Target, a RimI-like ribosomal protein S18 acetylase from Rhizobiaceae: MTARPIQTGAPVAIEYLETYPNLIHVCASWSFGQWGCQSDGSYEQTTREFEAATKSSMPLTLIATQDGKPVGMITLGEHDFEGRPDLSPWLKSLYVHPFHRNKGIASLLIEGLEHEALRLGCKSLYLTTEDAKYLYEKSGWKEIDRVRTPYGEAALMKKVLPTIALA

Starting design, a 78-residue minibinder: DVDDEDAAAMIERMKRLHEELERVVDDDDDDDAAIAALNAEMSALAKRMSKATLRRLAEEDPSMRSAFWVVLGPYWRQ

Backbone model:
Amino acid sequence: MTARPIQTGAPVAIEYLETYPNLIHVCASWSFGQWGCQSDGSYEQTTREFEAATKSSMPLTLIATQDGKPVGMITLGEHDFEGRPDLSPWLKSLYVHPFHRNKGIASLLIEGLEHEALRLGCKSLYLTTEDAKYLYEKSGWKEIDRVRTPYGEAALMKKVLPTIALA
Amino acid sequence: DVDDEDAAAMIERMKRLHEELERVVDDDDDDDAAIAALNAEMSALAKRMSKATLRRLAEEDPSMRSAFWVVLGPYWRQ
């Protein structure tokens, strides 16, 4: 096992939100509490967005669980930043519960989402981030522009996804 | 390849192929043949790597971890 200097405790599992619809309200609460309430969002609209999650197409939301508890989420979506409607798909809604941060969970969610994007035939991914550029740079994401979102000045980042068949 | 002692060489070659893929996708959308050829070459190289060599590659270049998710991430299969 390679060292994961922040991972501790029981194993973290990565699950599809589609198979755990009882967790939709958890995801909506996290997303609305983090972003929606700081803009023109509503909890009801946020809930509808997570209700649309599938595992066969976009939007697709992954949930991280540990000891039977949800500890984080991430979404693969067709659209996100309004300033670049020409770009798709997007990594969005990355959130790790504060009790579980700095344990490698964000990296697991990002890697799992990238794998799901590969499974769905995507060649590249995009995201915007106001303050987490370093997290993504360590995973090979590259800044291609600086943009303004409702939450402030942000980096627009891209990652190219190699398709490697191992078996 | 001649010897398994060349794990470092295989890792370096994989990194160079990945860099070239990044350039081709960024530079020209109409080069689907080049993208397919690079992905095929990376796949052939990865099939020659032991699980330990793949793990070392993913540790040295975290950008490659998602490509090896099925092999290196047993927690995701539960």
């Amino acid at each position: 096992m390679t060292a994961r200097p922040i991972q501790t405790g029981a194993p973290v599992a990565i699950e599809y939100l589609e198979t755990y619809p009882n967790l939709i309200h958890v995801c909506a609460s996290w997303s609305f509490g983090q972003w929606g309430c700081q803009s023109d969002g509503s909890y009801e609209q946020t809930t509808r967005e997570f209700e649309a999650a599938t595992k066969s197409s976009m939007p697709l939301t992954l949930i991280a669980t540990q000891d039977g508890k949800p500890v984080g989420m991430i979404t693969l979506g067709e659209h996100d930043f309004e300033g670049r409607p020409d770009l798709s798909p997007w990594l969005k809604s990355l959130y790790v519960h504060p009790f579980h941060r700095n344990k490698g969970i964000a990296s697991l969610l990002i890697e799992g989402l990238e794998h799901e994007a590969l499974r769905l035939g995507c060649k590249s991914l995009y995201l915007t981030t106001e303050d987490a550029k370093y997290l993504y740079e360590k995973s090979g994401w590259k800044e291609i522009d600086r943009v303004r979102t409702p939450y402030g000045e942000a980096a627009l980042m891209k990652k190219v996804l190699p398709t490697i068949a191992l078996a | 390849d001649v010897d398994d002692e060349d794990a470092a060489a295989m890792i370096e070659r994989m990194k160079r192929l990945h860099e070239e893929l990044e350039r081709v996708v960024d530079d020209d959308d109409d080069d689907d043949a080049a993208i397919a050829a690079l992905n095929a070459e990376m796949s052939a190289l990865a099939k020659r790597m032991s699980k330990a060599t793949l793990r070392r590659l993913a540790e040295e270049d975290p950008s490659m971890r998602s490509a090896f998710w099925v092999v290196l991430g047993p927690y995701w299969r539960q």

The site ran from a target helix bearing Glu111, Glu114, His115 and Leu118, across strands bearing Lys142, Lys158, Lys159 and Val160, to the C-terminal tail, Pro162 to Ala167. Lys123 and Gly140 lay in flanking loops. At the start, the binder's helix 1 rested on the target's Val160 and Pro162, helix 2 followed the tail, and helix 4 reached both the tail and the target helix.

All structures and effects on binding were computed with a model, and none was measured. Each round applied a few swaps to the template, meaning the best design up to that point.

Round 1 changed His18 to Phe and Lys47 to Arg. Predicted binding strength seemed higher than for the starting design. In helix 1, His18 had touched only the target's Pro162, whereas Phe18 also covered Val160. In helix 2, Lys47 had merely grazed the tail, whereas Arg47 hydrogen-bonded to the backbone of target Ala165 and lay against Leu166. Binder Val25 and Ser63 also gained hydrogen bonds, to target Lys158 and Gly140. A nonpolar ring suits a greasy patch and a guanidinium suits an exposed backbone, so either swap could have helped. Both entered the template.

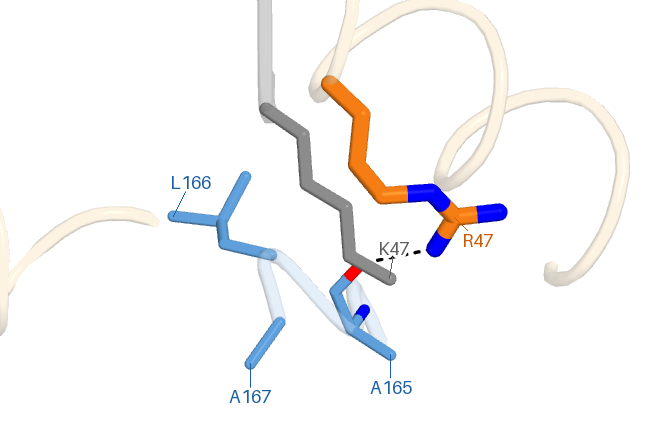
Lys47 to Arg beside target Ala165, Leu166 and Ala167, with the old side chain gray, the new one orange and target residues blue. The close-ups each come from a single predicted structure, whose polar contacts are dashed; the text goes by what most predictions agree on, which may be fewer bonds.

Round 2 changed Phe18 to Met, Asn39 to Leu and Ala67 to Gln. Modelled binding trailed that of the template by a wide margin, and the variant could not be placed reliably. Leucine cannot make the hydrogen bond that Asn39, in helix 2, had made to the backbone of target Thr163. The other swaps removed the ring from target Val160 and Pro162 and put a longer, polar group where Ala67, in helix 4, had met Pro162. Any of these could have been costly.

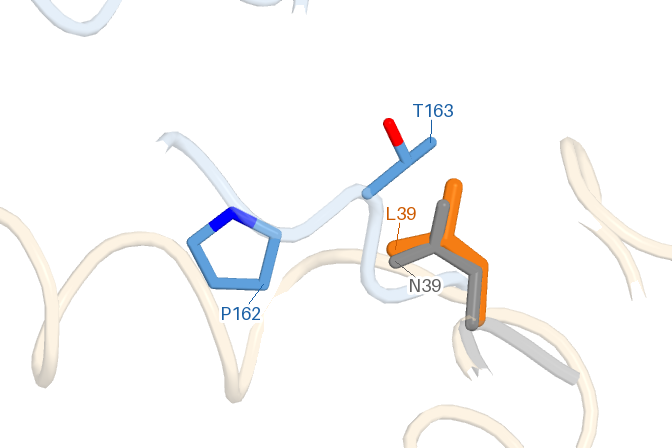
Asn39 to Leu, overlaid on the template's pose, near target Pro162 and Thr163.

Round 3 changed Asp32 to Thr, Ile35 to Pro and Ser66 to Asn. Expected affinity stood far below that of the template, with no dependable binding arrangement. In helix 2, Asp32 had paired with the charge of target Lys123 while Ile35 leaned on the same residue. Threonine lacks that complementary charge, and proline tends to break a helix. Ser66, in helix 4, had hydrogen-bonded to target Glu114, but what asparagine did there remained unknown.

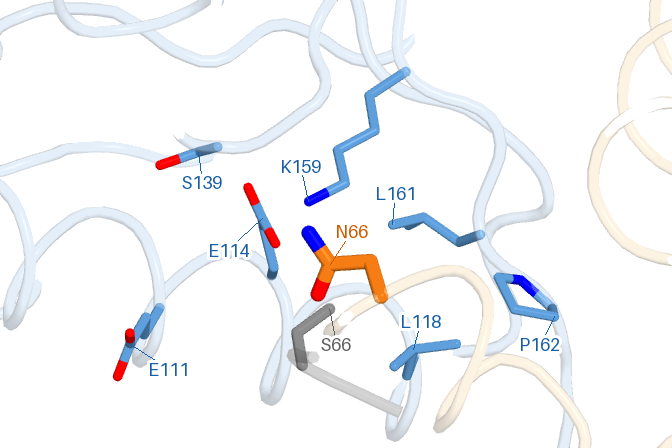
Ser66 to Asn, overlaid on the template's pose, near target Glu111, Glu114 and Leu118.

Round 4 changed Ser43 to Glu and Ala67 to Met. The computed verdict was a probable impairment, and a large one. Glu43, in helix 2, touched target Ile164 and Ala165 but lacked the serine's hydrogen bond to the Ala165 backbone. Met67 reached beyond target Pro162 to Ile164. Meanwhile binder Phe18, Ser63 and Phe68 lost their contacts with target Val160, Gly140 and Ile164, respectively. The longer side chains may have won local contacts at the expense of the overall fit.

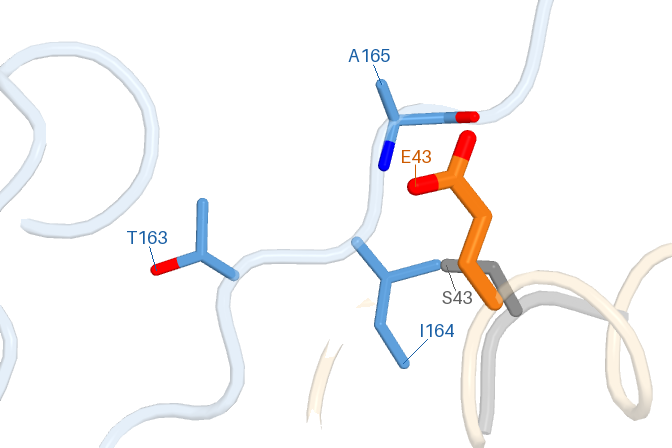
Ser43 to Glu beside target Thr163, Ile164 and Ala165.

Round 5 changed Glu22 to Tyr and Pro74 to Tyr. Predicted binding strength seemed much lower than for the template, and the complex was too uncertain to read. Glu22, in helix 1, had formed a salt bridge with target Lys142 while resting on Val160, and a neutral tyrosine cannot replace that bridge. Pro74 had made no lasting contact, although replacing it could have altered the binder's final loop.

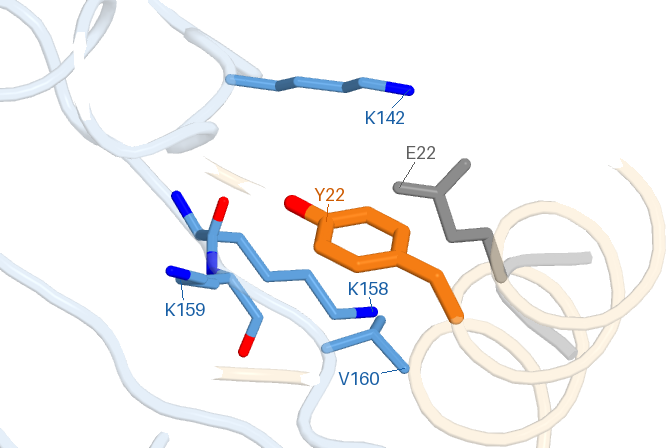
Glu22 to Tyr, overlaid on the template's pose, near target Lys142 and Val160.

Round 6 changed Asn39 to Thr and Ala67 to Trp. Modelled binding fell far behind that of the template, and no credible placement emerged. Threonine is polar but shorter than asparagine, so it may not have reached the backbone of target Thr163. Tryptophan put the largest side chain where a methyl group had sufficed against target Pro162, which made crowding another plausible cause.

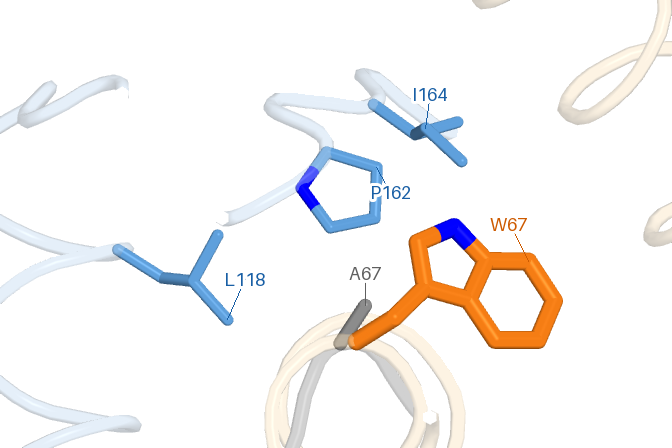
Ala67 to Trp near target Leu118, Pro162 and Ile164.

Round 7 changed Glu22 to Met and Ser63 to Thr. Expected affinity stood well below that of the template, and the binder's position was unresolved. Methionine could in principle cover target Val160, but it offered no charge to Lys142. Ser63, in the loop before helix 4, had hydrogen-bonded to the backbone of target Gly140, and threonine's extra methyl may have disturbed that geometry.

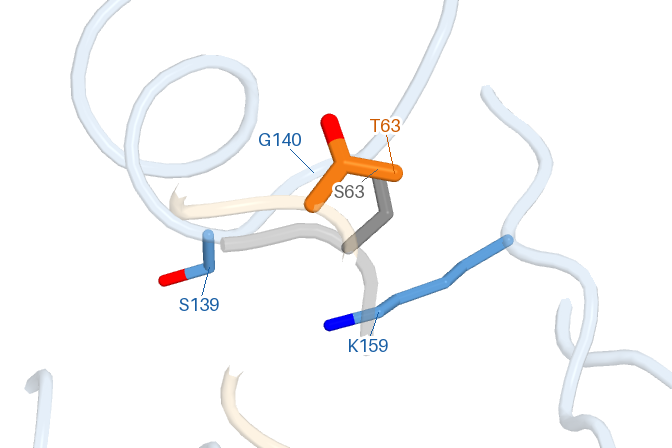
Ser63 to Thr near target Ser139, Gly140 and Lys159.

Round 8 changed Asp30 to Asn and Asp32 to Met. On the target, the prediction was a severe impairment, with no trustworthy complex. Both aspartates, one in the loop before helix 2 and one within that helix, had formed salt bridges with target Lys123. Neutralizing them together probably removed an electrostatic anchor.

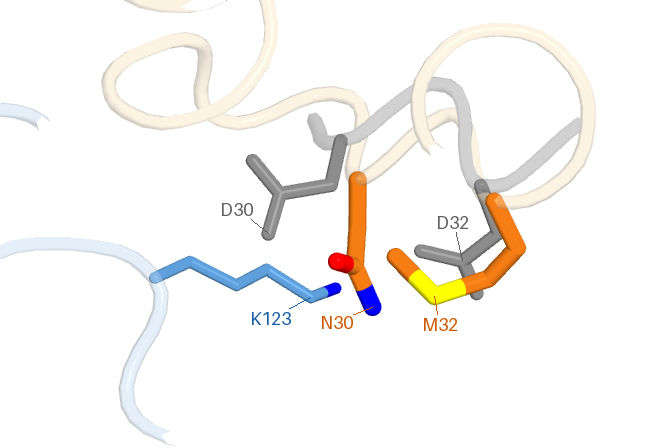
Asp30 to Asn and Asp32 to Met, overlaid on the template's pose, near target Lys123.

Round 9 changed Phe18 to Ile and Val25 to Ile. Computed binding strength seemed far lower than for the template, and the docking was unreliable. Phe18 and Val25, the latter in the loop after helix 1, had both pressed on target Val160, and the backbone of Val25 had bonded to Lys158. Both replacements were nonpolar, which suggested that shape mattered here as well as greasiness.

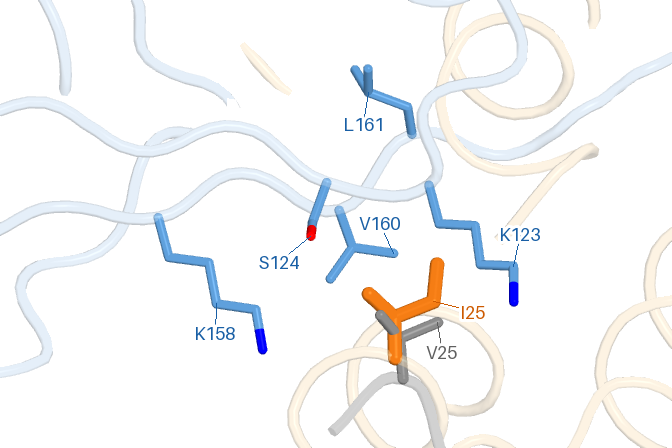
Val25 to Ile, overlaid on the template's pose, near target Lys158 and Val160.

Round 10 changed Phe18 to Ile, Val25 to Ala and Ser66 to Ala. Predicted binding trailed that of the template. Ile18 held no lasting contact with the target, so it had failed to stand in for the ring. Ala25 kept the valine's contacts, and Ala66 gave up the hydrogen bond to target Glu114 while touching Glu114 and His115. Binder Met64 settled onto the tail, but Asp32 and Ser63 lost their links to target Lys123 and Gly140. The lost ring was a likely contributor, though it was not tested alone.

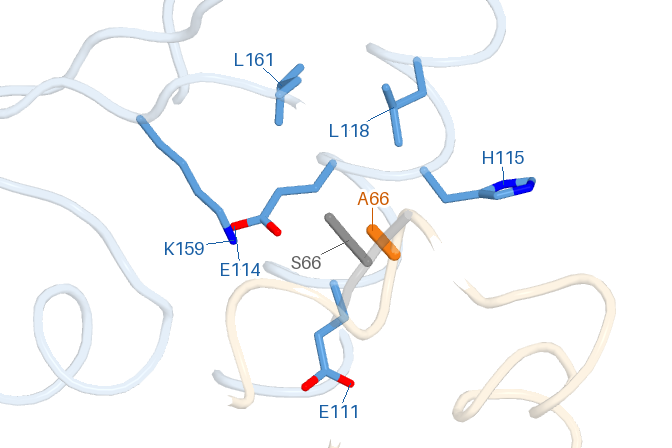
Ser66 to Ala beside target Glu111, Glu114 and His115.

Round 11 changed Pro62 to His and Ser63 to Thr. Modelled affinity stood below that of the template. Pro62 had nestled against target Lys138 and Ser139, which histidine only brushed. Thr63 touched target Gly140 without the serine's hydrogen bond, bonding instead through its own backbone to Lys159, and binder Val25 lost its bond to target Lys158. This loop appeared to fit best with a rigid proline and a small serine.

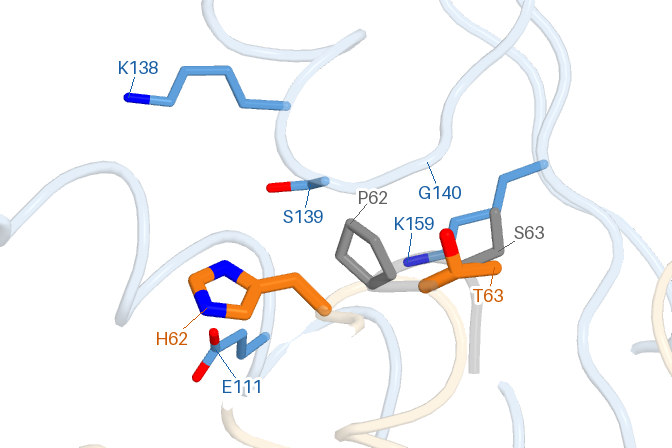
Pro62 to His and Ser63 to Thr beside target Lys138, Ser139, Gly140 and Lys159.

Round 12 changed Arg65 to Lys, Ala67 to Gly and Arg77 to Asn. The computed result was a probable impairment. Lys65, in helix 4, preserved the salt bridge with target Glu111, and position 77 had no stable contact before or after. The visible difference was Gly67, which scarcely reached target Pro162. Losing the methyl group, along with glycine's tendency to loosen a helix, was the simplest interpretation.

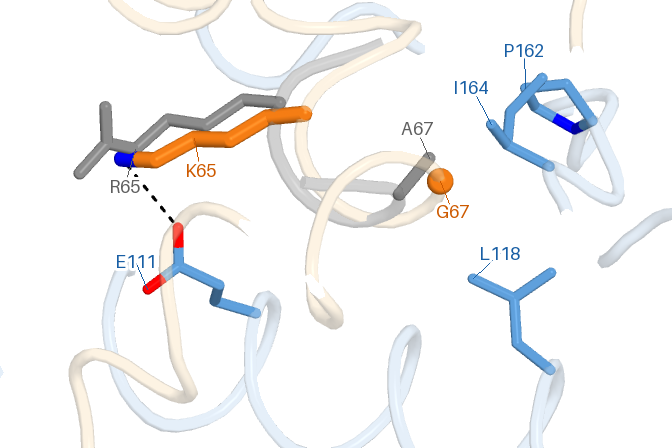
Arg65 to Lys and Ala67 to Gly near target Glu111, Leu118, Pro162 and Ile164.

Round 13 changed Glu22 to Asp, Ile35 to Met and Ala46 to Lys. Predicted binding strength seemed much lower than for the template, with no convincing placement. Aspartate kept the charge but may have been too short for target Lys142. In helix 2, methionine altered the side chain lying on target Lys123, and lysine brought bulk and charge to a position that had just skimmed the nonpolar Ile164 and Leu166. Their effects could not be separated.

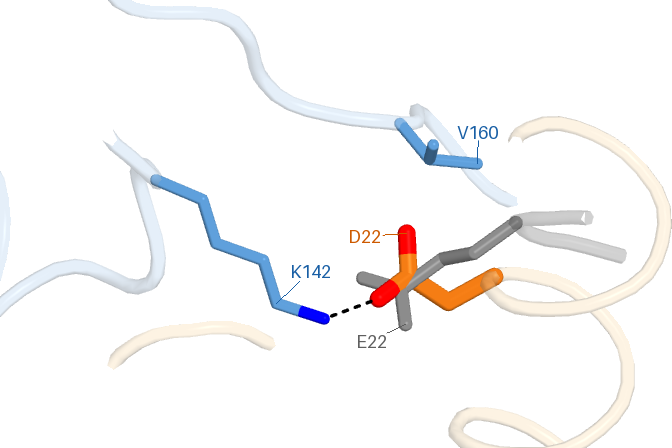
Glu22 to Asp near target Lys142 and Val160.

Round 14 changed Ser66 to Val and Gln78 to Trp. Modelled binding surpassed that of the template. Valine gave up the hydrogen bond to target Glu114 but lay across Glu111, Glu114 and His115, and binder Val71 gained contact with target Ile164. Even charged residues have nonpolar stems, and valine probably covered these more fully than serine or alanine had. The terminal Trp78, like the glutamine, only grazed target Arg4, so Val66 was the likelier contributor. Both swaps were carried forward.

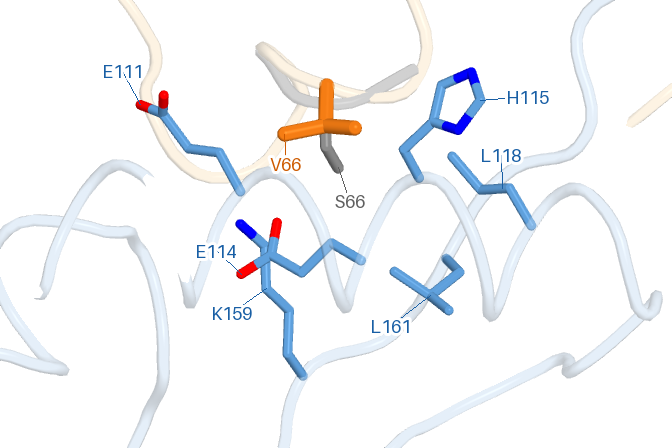
Ser66 to Val beside target Glu111, Glu114 and His115.

Round 15 changed Phe18 to Arg and Ser43 to Glu. Expected affinity stood far below that of the template. Arg18 left the patch at target Val160 and Pro162 and sat near Lys142, where like charges would repel. The binder shifted, gaining some tail contacts while its Pro62, Val66 and Ala67 lost contacts with target Lys159, Glu111 and Pro162, respectively. This time Glu43 did hydrogen-bond to the backbone of target Ala165, so loss of that bond could not explain both glutamate variants.

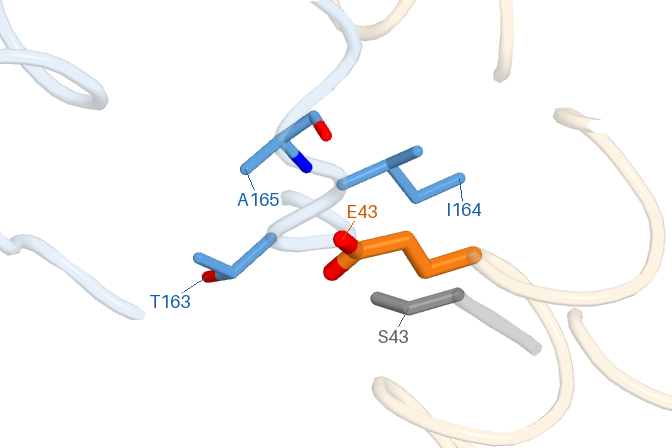
Ser43 to Glu beside target Thr163, Ile164 and Ala165.

Round 16 changed Glu59 to Arg, Trp69 to Lys and Val70 to Ile. The computed verdict was a probable improvement. In helix 4, Trp69 had simply rested on target Glu111, whereas Lys69 formed a salt bridge with it. Ile70 kept the valine's contact with target His115 and extended to Leu118. Position 59, in helix 3, stayed clear of the target. Charge pairing and fuller packing were both plausible sources of the gain, and all three swaps were kept.

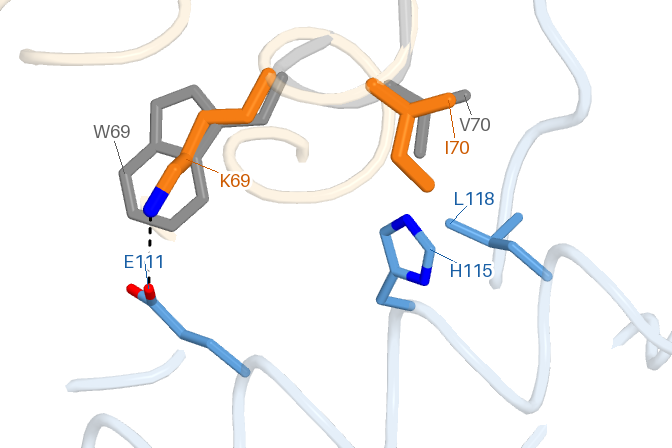
Trp69 to Lys and Val70 to Ile beside target Glu111, His115 and Leu118.

This design was the best overall, with a confidently modelled interface and predicted binding far better than at the start. It combined the swaps from rounds 1, 14 and 16.

Final design: DVDDEDAAAMIERMKRLFEELERVVDDDDDDDAAIAALNAEMSALARRMSKATLRRLAREDPSMRVAFKIVLGPYWRW

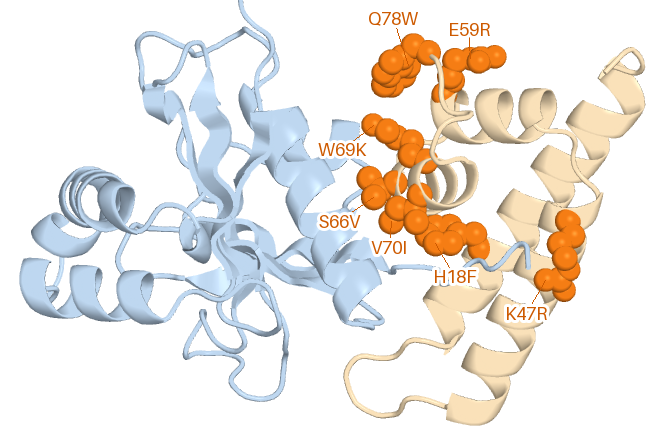
The final complex, with the target pale blue, the binder pale orange and side chains that differ from the start as orange spheres.

Since swaps always came in groups, the lessons for single positions remained inferences. The predictions favored a nonpolar core, with binder Phe18, Leu21 and Val25 over the target's Val160 and Pro162, and Met42, Ala67, Phe68 and Val71 along its tail. Binder Asn39, Ser43, Arg47 and Ser63 supplied hydrogen bonds to the target backbone. Acidic side chains suited the target's lysines, with Glu22 facing Lys142, Asp27 facing Lys158, and Asp30 and Asp32 facing Lys123. Against the target helix, the predictions favored branched nonpolar residues at binder positions 66 and 70 and a positive charge at 69.

The changes to avoid, by the same predictions, were replacing the ring at binder position 18, shortening or neutralizing Glu22, removing the aspartates beside target Lys123, making Ala67 larger or smaller, and disturbing Asn39, Ser43 or the Pro62 and Ser63 loop.